Engineer: The target is S-adenosylmethionine decarboxylase proenzyme: MPIQNFRGNEMKHVLFTLYDCDEYLLDDEQFIRIILGEATKKMGATHLNTVTHKFEPQGVTAVTLLAESHMSIHTWPEKKMAVCDVFTCGISNPKRGAVHLGRKLKARDFTATVMDRSPARIEFQV

The starting design is a 68-residue minibinder: MDIVEELREALRSGGAAKFRYEFDAEDFSEDEIEEFLEEVFDLADDGPELKIRWIFEDEETVEILLRQ

The two are predicted to dock like this:
Amino acid sequence: MPIQNFRGNEMKHVLFTLYDCDEYLLDDEQFIRIILGEATKKMGATHLNTVTHKFEPQGVTAVTLLAESHMSIHTWPEKKMAVCDVFTCGISNPKRGAVHLGRKLKARDFTATVMDRSPARIEFQV
Amino acid sequence: MDIVEELREALRSGGAAKFRYEFDAEDFSEDEIEEFLEEVFDLADDGPELKIRWIFEDEETVEILLRQ
Repeated sequence: MPIQNFRGNEMKHVLFTLYDCDEYLLDDEQFIRIILGEATKKMGATHLNTVTHKFEPQGVTAVTLLAESHMSIHTWPEKKMAVCDVFTCGISNPKRGAVHLGRKLKARDFTATVMDRSPARIEFQV
Repeated sequence: MDIVEELREALRSGGAAKFRYEFDAEDFSEDEIEEFLEEVFDLADDGPELKIRWIFEDEETVEILLRQ
């Protein structure tokens, strides 16, 4: 596919931390899997696979592979926090995924950095 | 007044923007709130750190802070 028909050469990486979340939702492996699926749809991304791990005594780590890159989340229910990142390319919007995750986990505070990882434009000399 | 445009102008001129937005939760769906926050995230594209605090004492306040 020629790049001119592709809306995005953009590659944005949202790094974010959620604070004062609902501790029971943070420890719910199935709920985490569900909201990652919802975030995928909100981003306009294509789900490939999700891998999760439930820790003892608590905590969940999950990674979702997307055709457009990935999402990840690590939770600490005992601290009511999660550390997350969403990286996508193309026309998908990683910010919508990040917002959805924060809202569904009921975070009261949310910090984020959005990094532009788009490929550098090749300079053309006349 | 367009809140996102106010944030953009403050960030441009001072390198930081802070805004406290009060809303009536009855007036906005969750989808509308998420769309607003997506627009705020667009202001962080060039590297500002973004902080959002949902202040739910009245269930109606969000604080937004952007800084370089």

Where do they meet?

Analyst: The binder's second helix lies against the target helix carrying Lys95, Arg96, Val99 and Arg103. Its second strand pairs with the target strand running from Arg108 to Val114. These structures, and every change in binding we discuss, are computed rather than measured in the lab.

Engineer: Is E34P/F56Y likely to hurt the interaction?

Analyst: Yes, it likely hurts badly, so the starting design remains the baseline. Binder Glu34 forms a salt bridge with target Lys42 and contacts Val99 and His100, while binder Phe56 rests on target Arg108. The variant has no reliable docked position. Proline may disrupt the helix, but the two edits aren't separated.

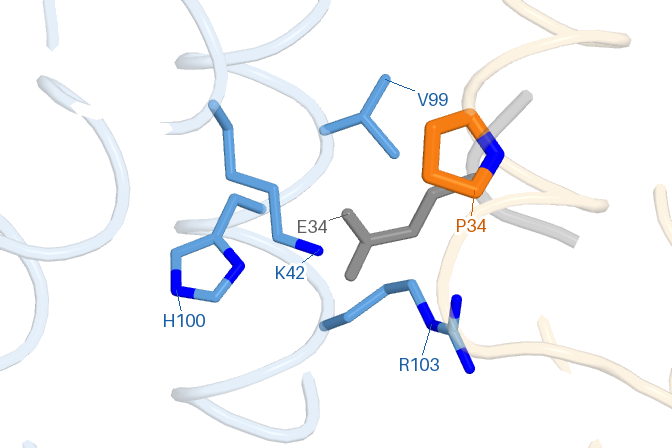
E34P is shown near target Lys42, Val99, His100 and Arg103, with the old side chain gray, the new one orange and target residues blue. Throughout, dashed lines are the polar contacts of just the one model drawn; some don't hold up in repeat predictions, and the text doesn't count them.

Engineer: Does K51R leave affinity intact?

Analyst: Predicted affinity actually rises sharply, and this becomes the baseline. On the binder's pairing strand, Lys51 lies against target Thr111. Arginine keeps that contact and adds a salt bridge to target Asp109, which binder Arg53 gives up. Its longer reach and broad charged tip may suit that carboxylate better.

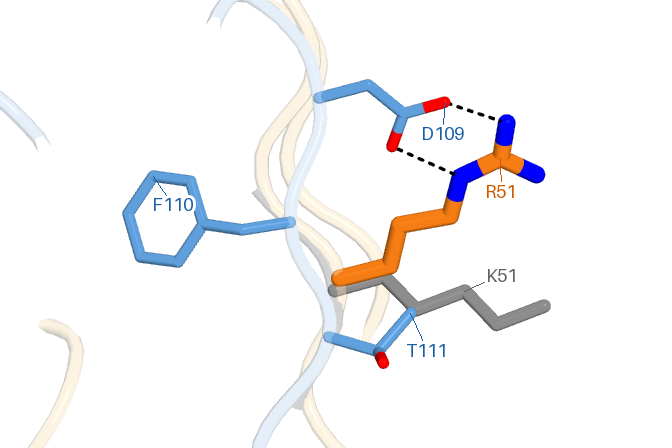
K51R is shown with target Asp109, Phe110 and Thr111.

Engineer: Is the I52L variant worse at binding than the baseline?

Analyst: Yes, it is predicted to be worse, and is dropped. Binder Ile52 packs against target Phe110 and hydrogen-bonds to its backbone, whereas leucine only grazes it. The differently branched side chain seems to fit less well in this version of the binder.

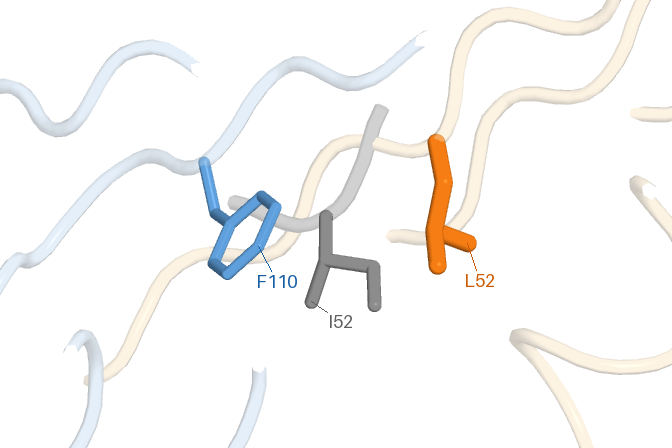
I52L is shown beside target Phe110, with the old binder laid onto the new pose.

Engineer: Would E49I hurt how the binder sticks?

Analyst: Yes, it's predicted to hurt greatly, so Glu49 stays. This binder strand residue only brushes target Ala112 and Thr113, and isoleucine brushes just Ala112. Binder Asp46 also loses a salt bridge to target Lys12, but the local contacts don't explain so large a drop.

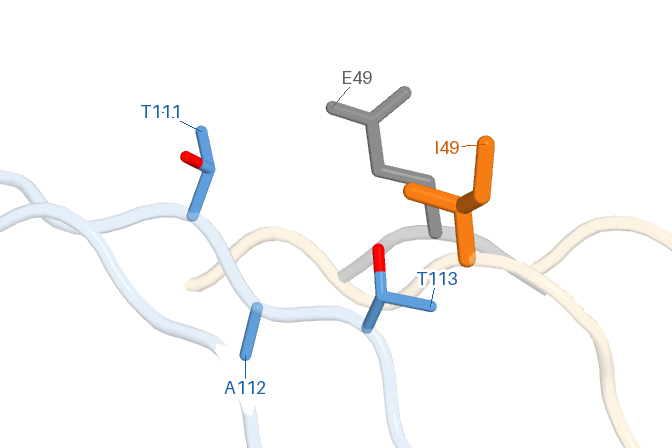
E49I is shown with target Thr111, Ala112 and Thr113.

Engineer: What's the verdict on I52L/E63I: help, hindrance or neither?

Analyst: A large predicted hindrance, and the baseline holds. Binder Leu52 keeps the backbone bond to target Phe110 but loses the packing. Position 63, on the binder's third strand, has no lasting target contact either way, so any effect there is presumably indirect.

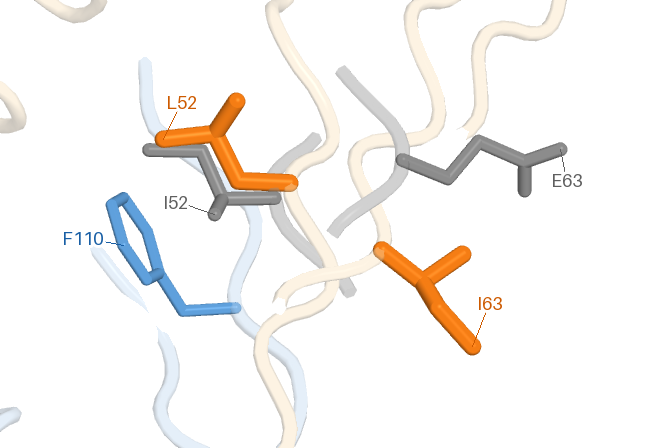
I52L/E63I is shown with target Phe110.

Engineer: Is E6A/P48G/Q68N likely to hurt?

Analyst: No, it should help, and all three edits join the baseline. Binder Pro48 hardly reaches target Ala112, whereas Gly48 and its neighbour Gly47 form backbone hydrogen bonds with target Val114. Glycine has the backbone NH that proline lacks, plus flexibility, which plausibly extends the strand pairing despite lost salt bridges to target Lys42 and Lys95. Binder positions 6, in the first helix, and 68, at the tail, make no stable target contact, though no edit is isolated.

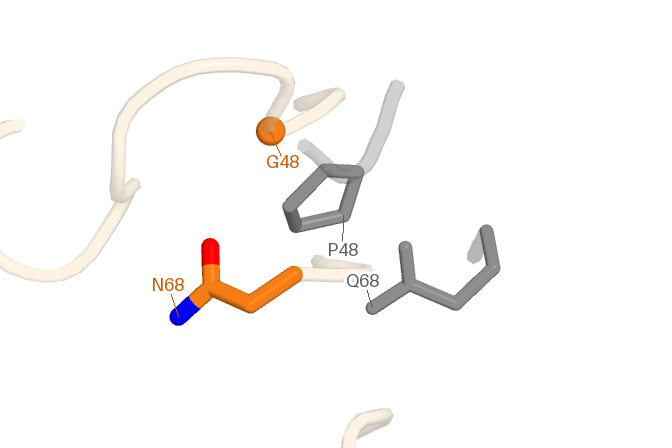
P48G and Q68N are shown, with no target residue close enough to draw.

Engineer: Does affinity survive E38A/I52L?

Analyst: Predicted affinity increases, and both edits are carried forward. Binder Glu38, in the second helix, contacts target Val99 and forms a salt bridge with Arg96. Alanine simply rests against Arg96, binder Glu35 takes over the bridge, and binder Asp31 regains its bridge to target Lys42. Binder Leu52 now packs against target Phe110 while keeping the backbone bond. Credit belongs to the pair, and leucine's fit appears to depend on its surroundings.

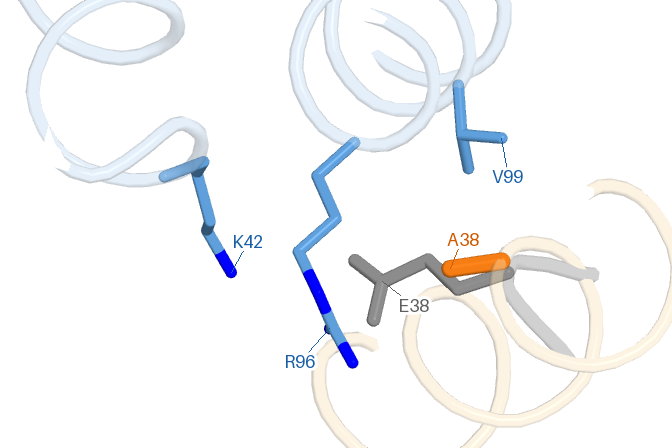
E38A is shown with target Lys42, Arg96 and Val99.

Engineer: Does D42S/W54Y/F56D bind worse than the baseline?

Analyst: No, it is predicted to be about equivalent, and isn't adopted. Serine at binder helix position 42 loses aspartate's hydrogen bond to target Asn93. Binder Tyr54 keeps tryptophan's strand pairing and packing with target Arg108 and adds hydrogen bonds there and to Arg103, while binder Asp56 retains a backbone bond to Arg108. Gains and losses may cancel.

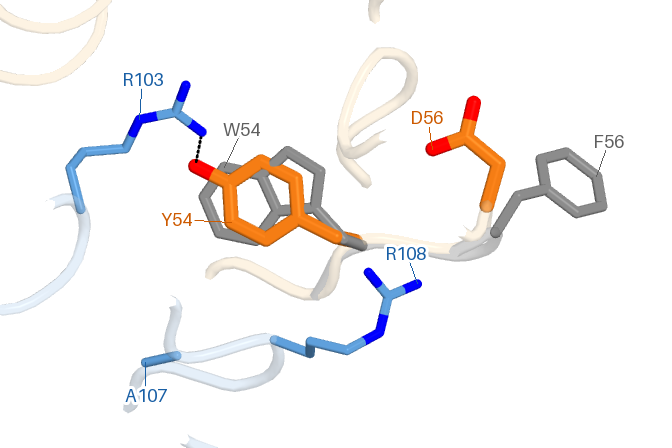
W54Y and F56D are shown with target Arg103, Ala107 and Arg108.

Engineer: Would E30L/D31F/E49P hurt binding?

Analyst: Yes, severely in the prediction, so the baseline stands. Binder helix residues Glu30 and Asp31 form salt bridges with target Arg103 and Lys42, respectively, and the variant finds no dependable placement. Hydrophobic replacements cannot pair with those charges, and proline could distort the binder's strand, but the blame can't be divided.

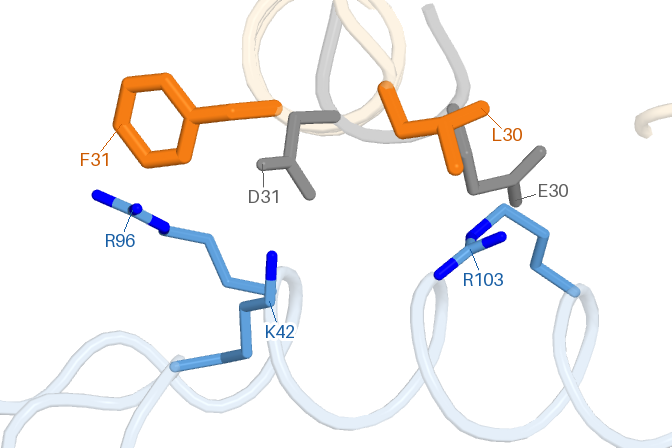
E30L and D31F are shown with target Lys42, Arg96 and Arg103.

Engineer: Is V40A a help, a hindrance or neither?

Analyst: A major predicted hindrance, so Val40 stays. Neither side chain holds a contact with the target. Yet binder Phe41 and Ala44 lose backbone hydrogen bonds to target Lys95, which pairs with binder Asp42 and Asp45 instead. Valine may brace the end of the helix from within the binder.

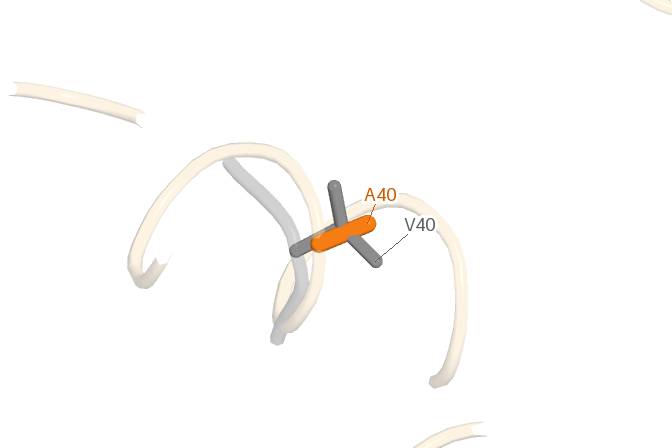
V40A is shown, with no target residue near enough to draw.

Engineer: Is A38E/E49Q/L50F likely to damage the interaction?

Analyst: Yes, the predicted damage is large, and none is kept. Binder Glu38 reclaims the bridge to target Arg96 as binder Glu35 loses it. On the binder's strand, Gln49 remains peripheral, and Phe50 matches leucine's contacts with target Phe110 and Ala112. Such similar contacts leave the loss unexplained.

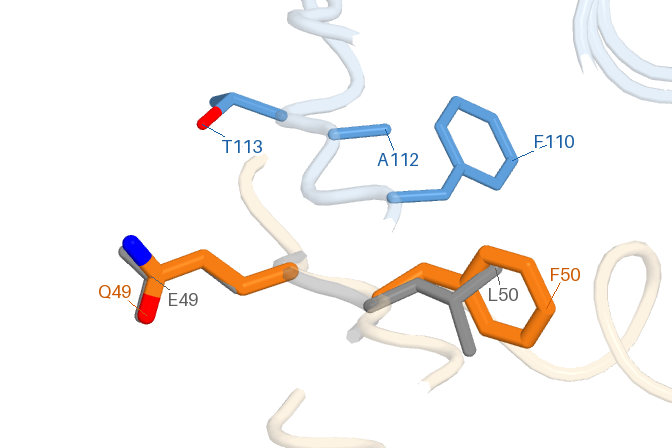
L50F and E49Q are shown with target Phe110, Ala112 and Thr113.

Engineer: Does A44W/W54K preserve affinity?

Analyst: No, predicted affinity falls steeply, and the baseline is unchanged. Binder loop residue Ala44 bonds through its backbone to target Lys95, and binder Trp54 lies against target Arg108. No convincing complex emerges for the variant. Tryptophan might crowd the loop, or lysine might be repelled by the target's arginines.

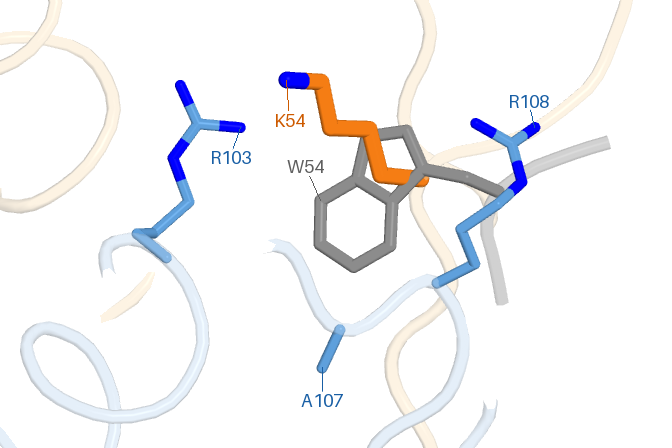
W54K is shown with target Arg103, Ala107 and Arg108.

Engineer: Is F56D alone worse than the baseline?

Analyst: No, its predicted binding is about the same, and Phe56 stays. Both residues bond to target Arg108 through the binder's loop backbone, which probably makes the ring dispensable.

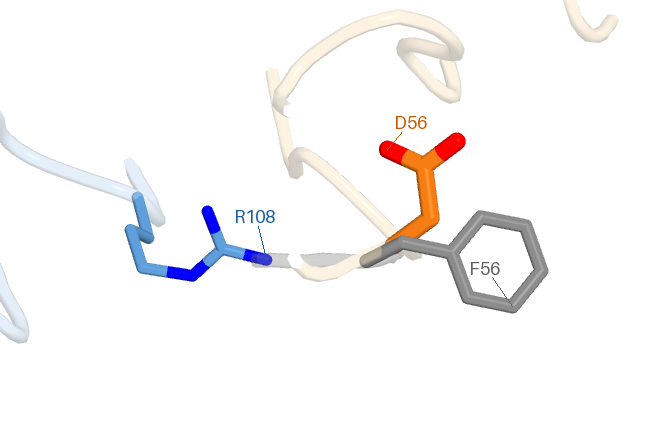
F56D is shown with target Arg108.

Engineer: Would E30D/D42S/E49I hurt how it sticks?

Analyst: Yes, it's predicted to hurt heavily, and is set aside. The baseline links binder Glu30 to target Arg103 and binder Asp42 to target Asn93, but this variant has no trustworthy pose. Aspartate may be too short at position 30, although E49I already fared badly alone on an earlier baseline.

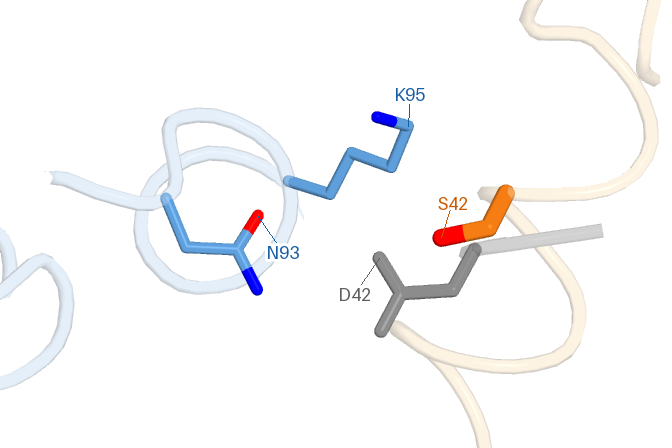
D42S is shown with target Asn93 and Lys95.

Engineer: What's your verdict on A38E/E59L?

Analyst: A predicted hindrance, so neither is kept. Binder Glu38 again displaces Glu35 as the partner of target Arg96, exchanging one salt bridge for another. In the binder's loop, Leu59 loses glutamate's faint contact with target Arg108, and Phe56 loses its bond there. Either edit could be responsible.

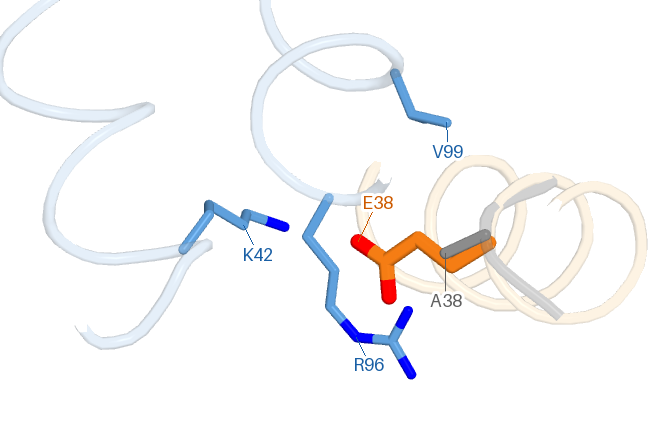
A38E is shown with target Lys42, Arg96 and Val99.

Engineer: Is F41L likely to hurt?

Analyst: Yes, it likely hurts a great deal, and Phe41 stays. From the binder's helix, its ring sits among target Val14, Lys95, Phe110, Ala112 and Val114. Leucine reaches only Lys95 and Val114, suggesting it is too small to fill this largely hydrophobic pocket.

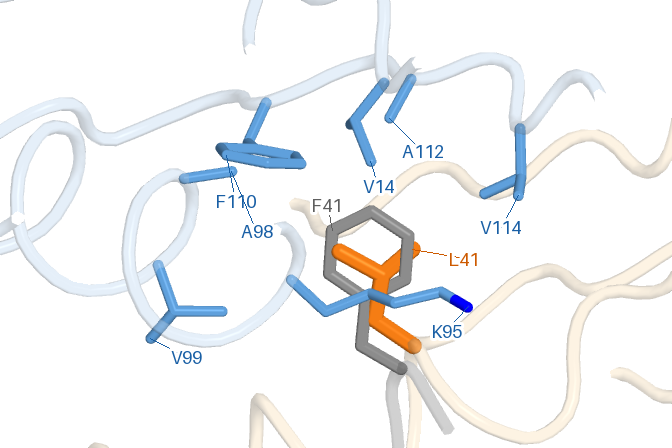
F41L is shown with target Val14, Lys95, Ala98, Val99, Phe110, Ala112 and Val114.

Engineer: Which design comes out best?

Analyst: The baseline carrying E6A/E38A/P48G/K51R/I52L/Q68N, predicted to bind far better than the start, with a confidently modelled interface: MDIVEALREALRSGGAAKFRYEFDAEDFSEDEIEEFLAEVFDLADDGGELRLRWIFEDEETVEILLRN

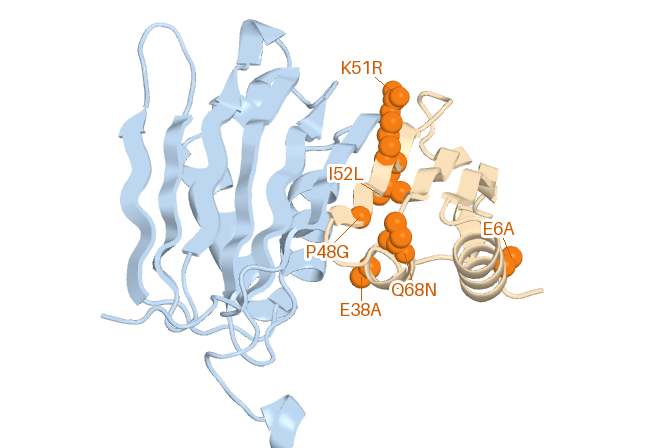
The final complex shows the target in pale blue and the binder in pale orange, with side chains that differ from the start as orange spheres.

Engineer: So what does this target want from a binder?

Analyst: The predictions favor a strand paired along target Arg108 to Val114, beside a helix that fills the hydrophobic pocket with Phe41. On that strand, they favor arginine at 51 facing target Asp109, leucines at 50 and 52 against target Phe110, and an aromatic residue at 54. Glycine at 48, like alanine at 38 and leucine at 52, is supported only in combination.

On the helix, the best design places acids at 30, 31, 34 and 35 opposite the target's lysine and arginines, with Leu37 against target Val99. Binder position 56 tolerates aspartate. The predictions argue against shrinking binder Phe41 or Val40, replacing Glu49, or putting proline within the contact helix or pairing strand. Val40 and Glu49 show that a residue with little or no target contact can still matter greatly to predicted binding.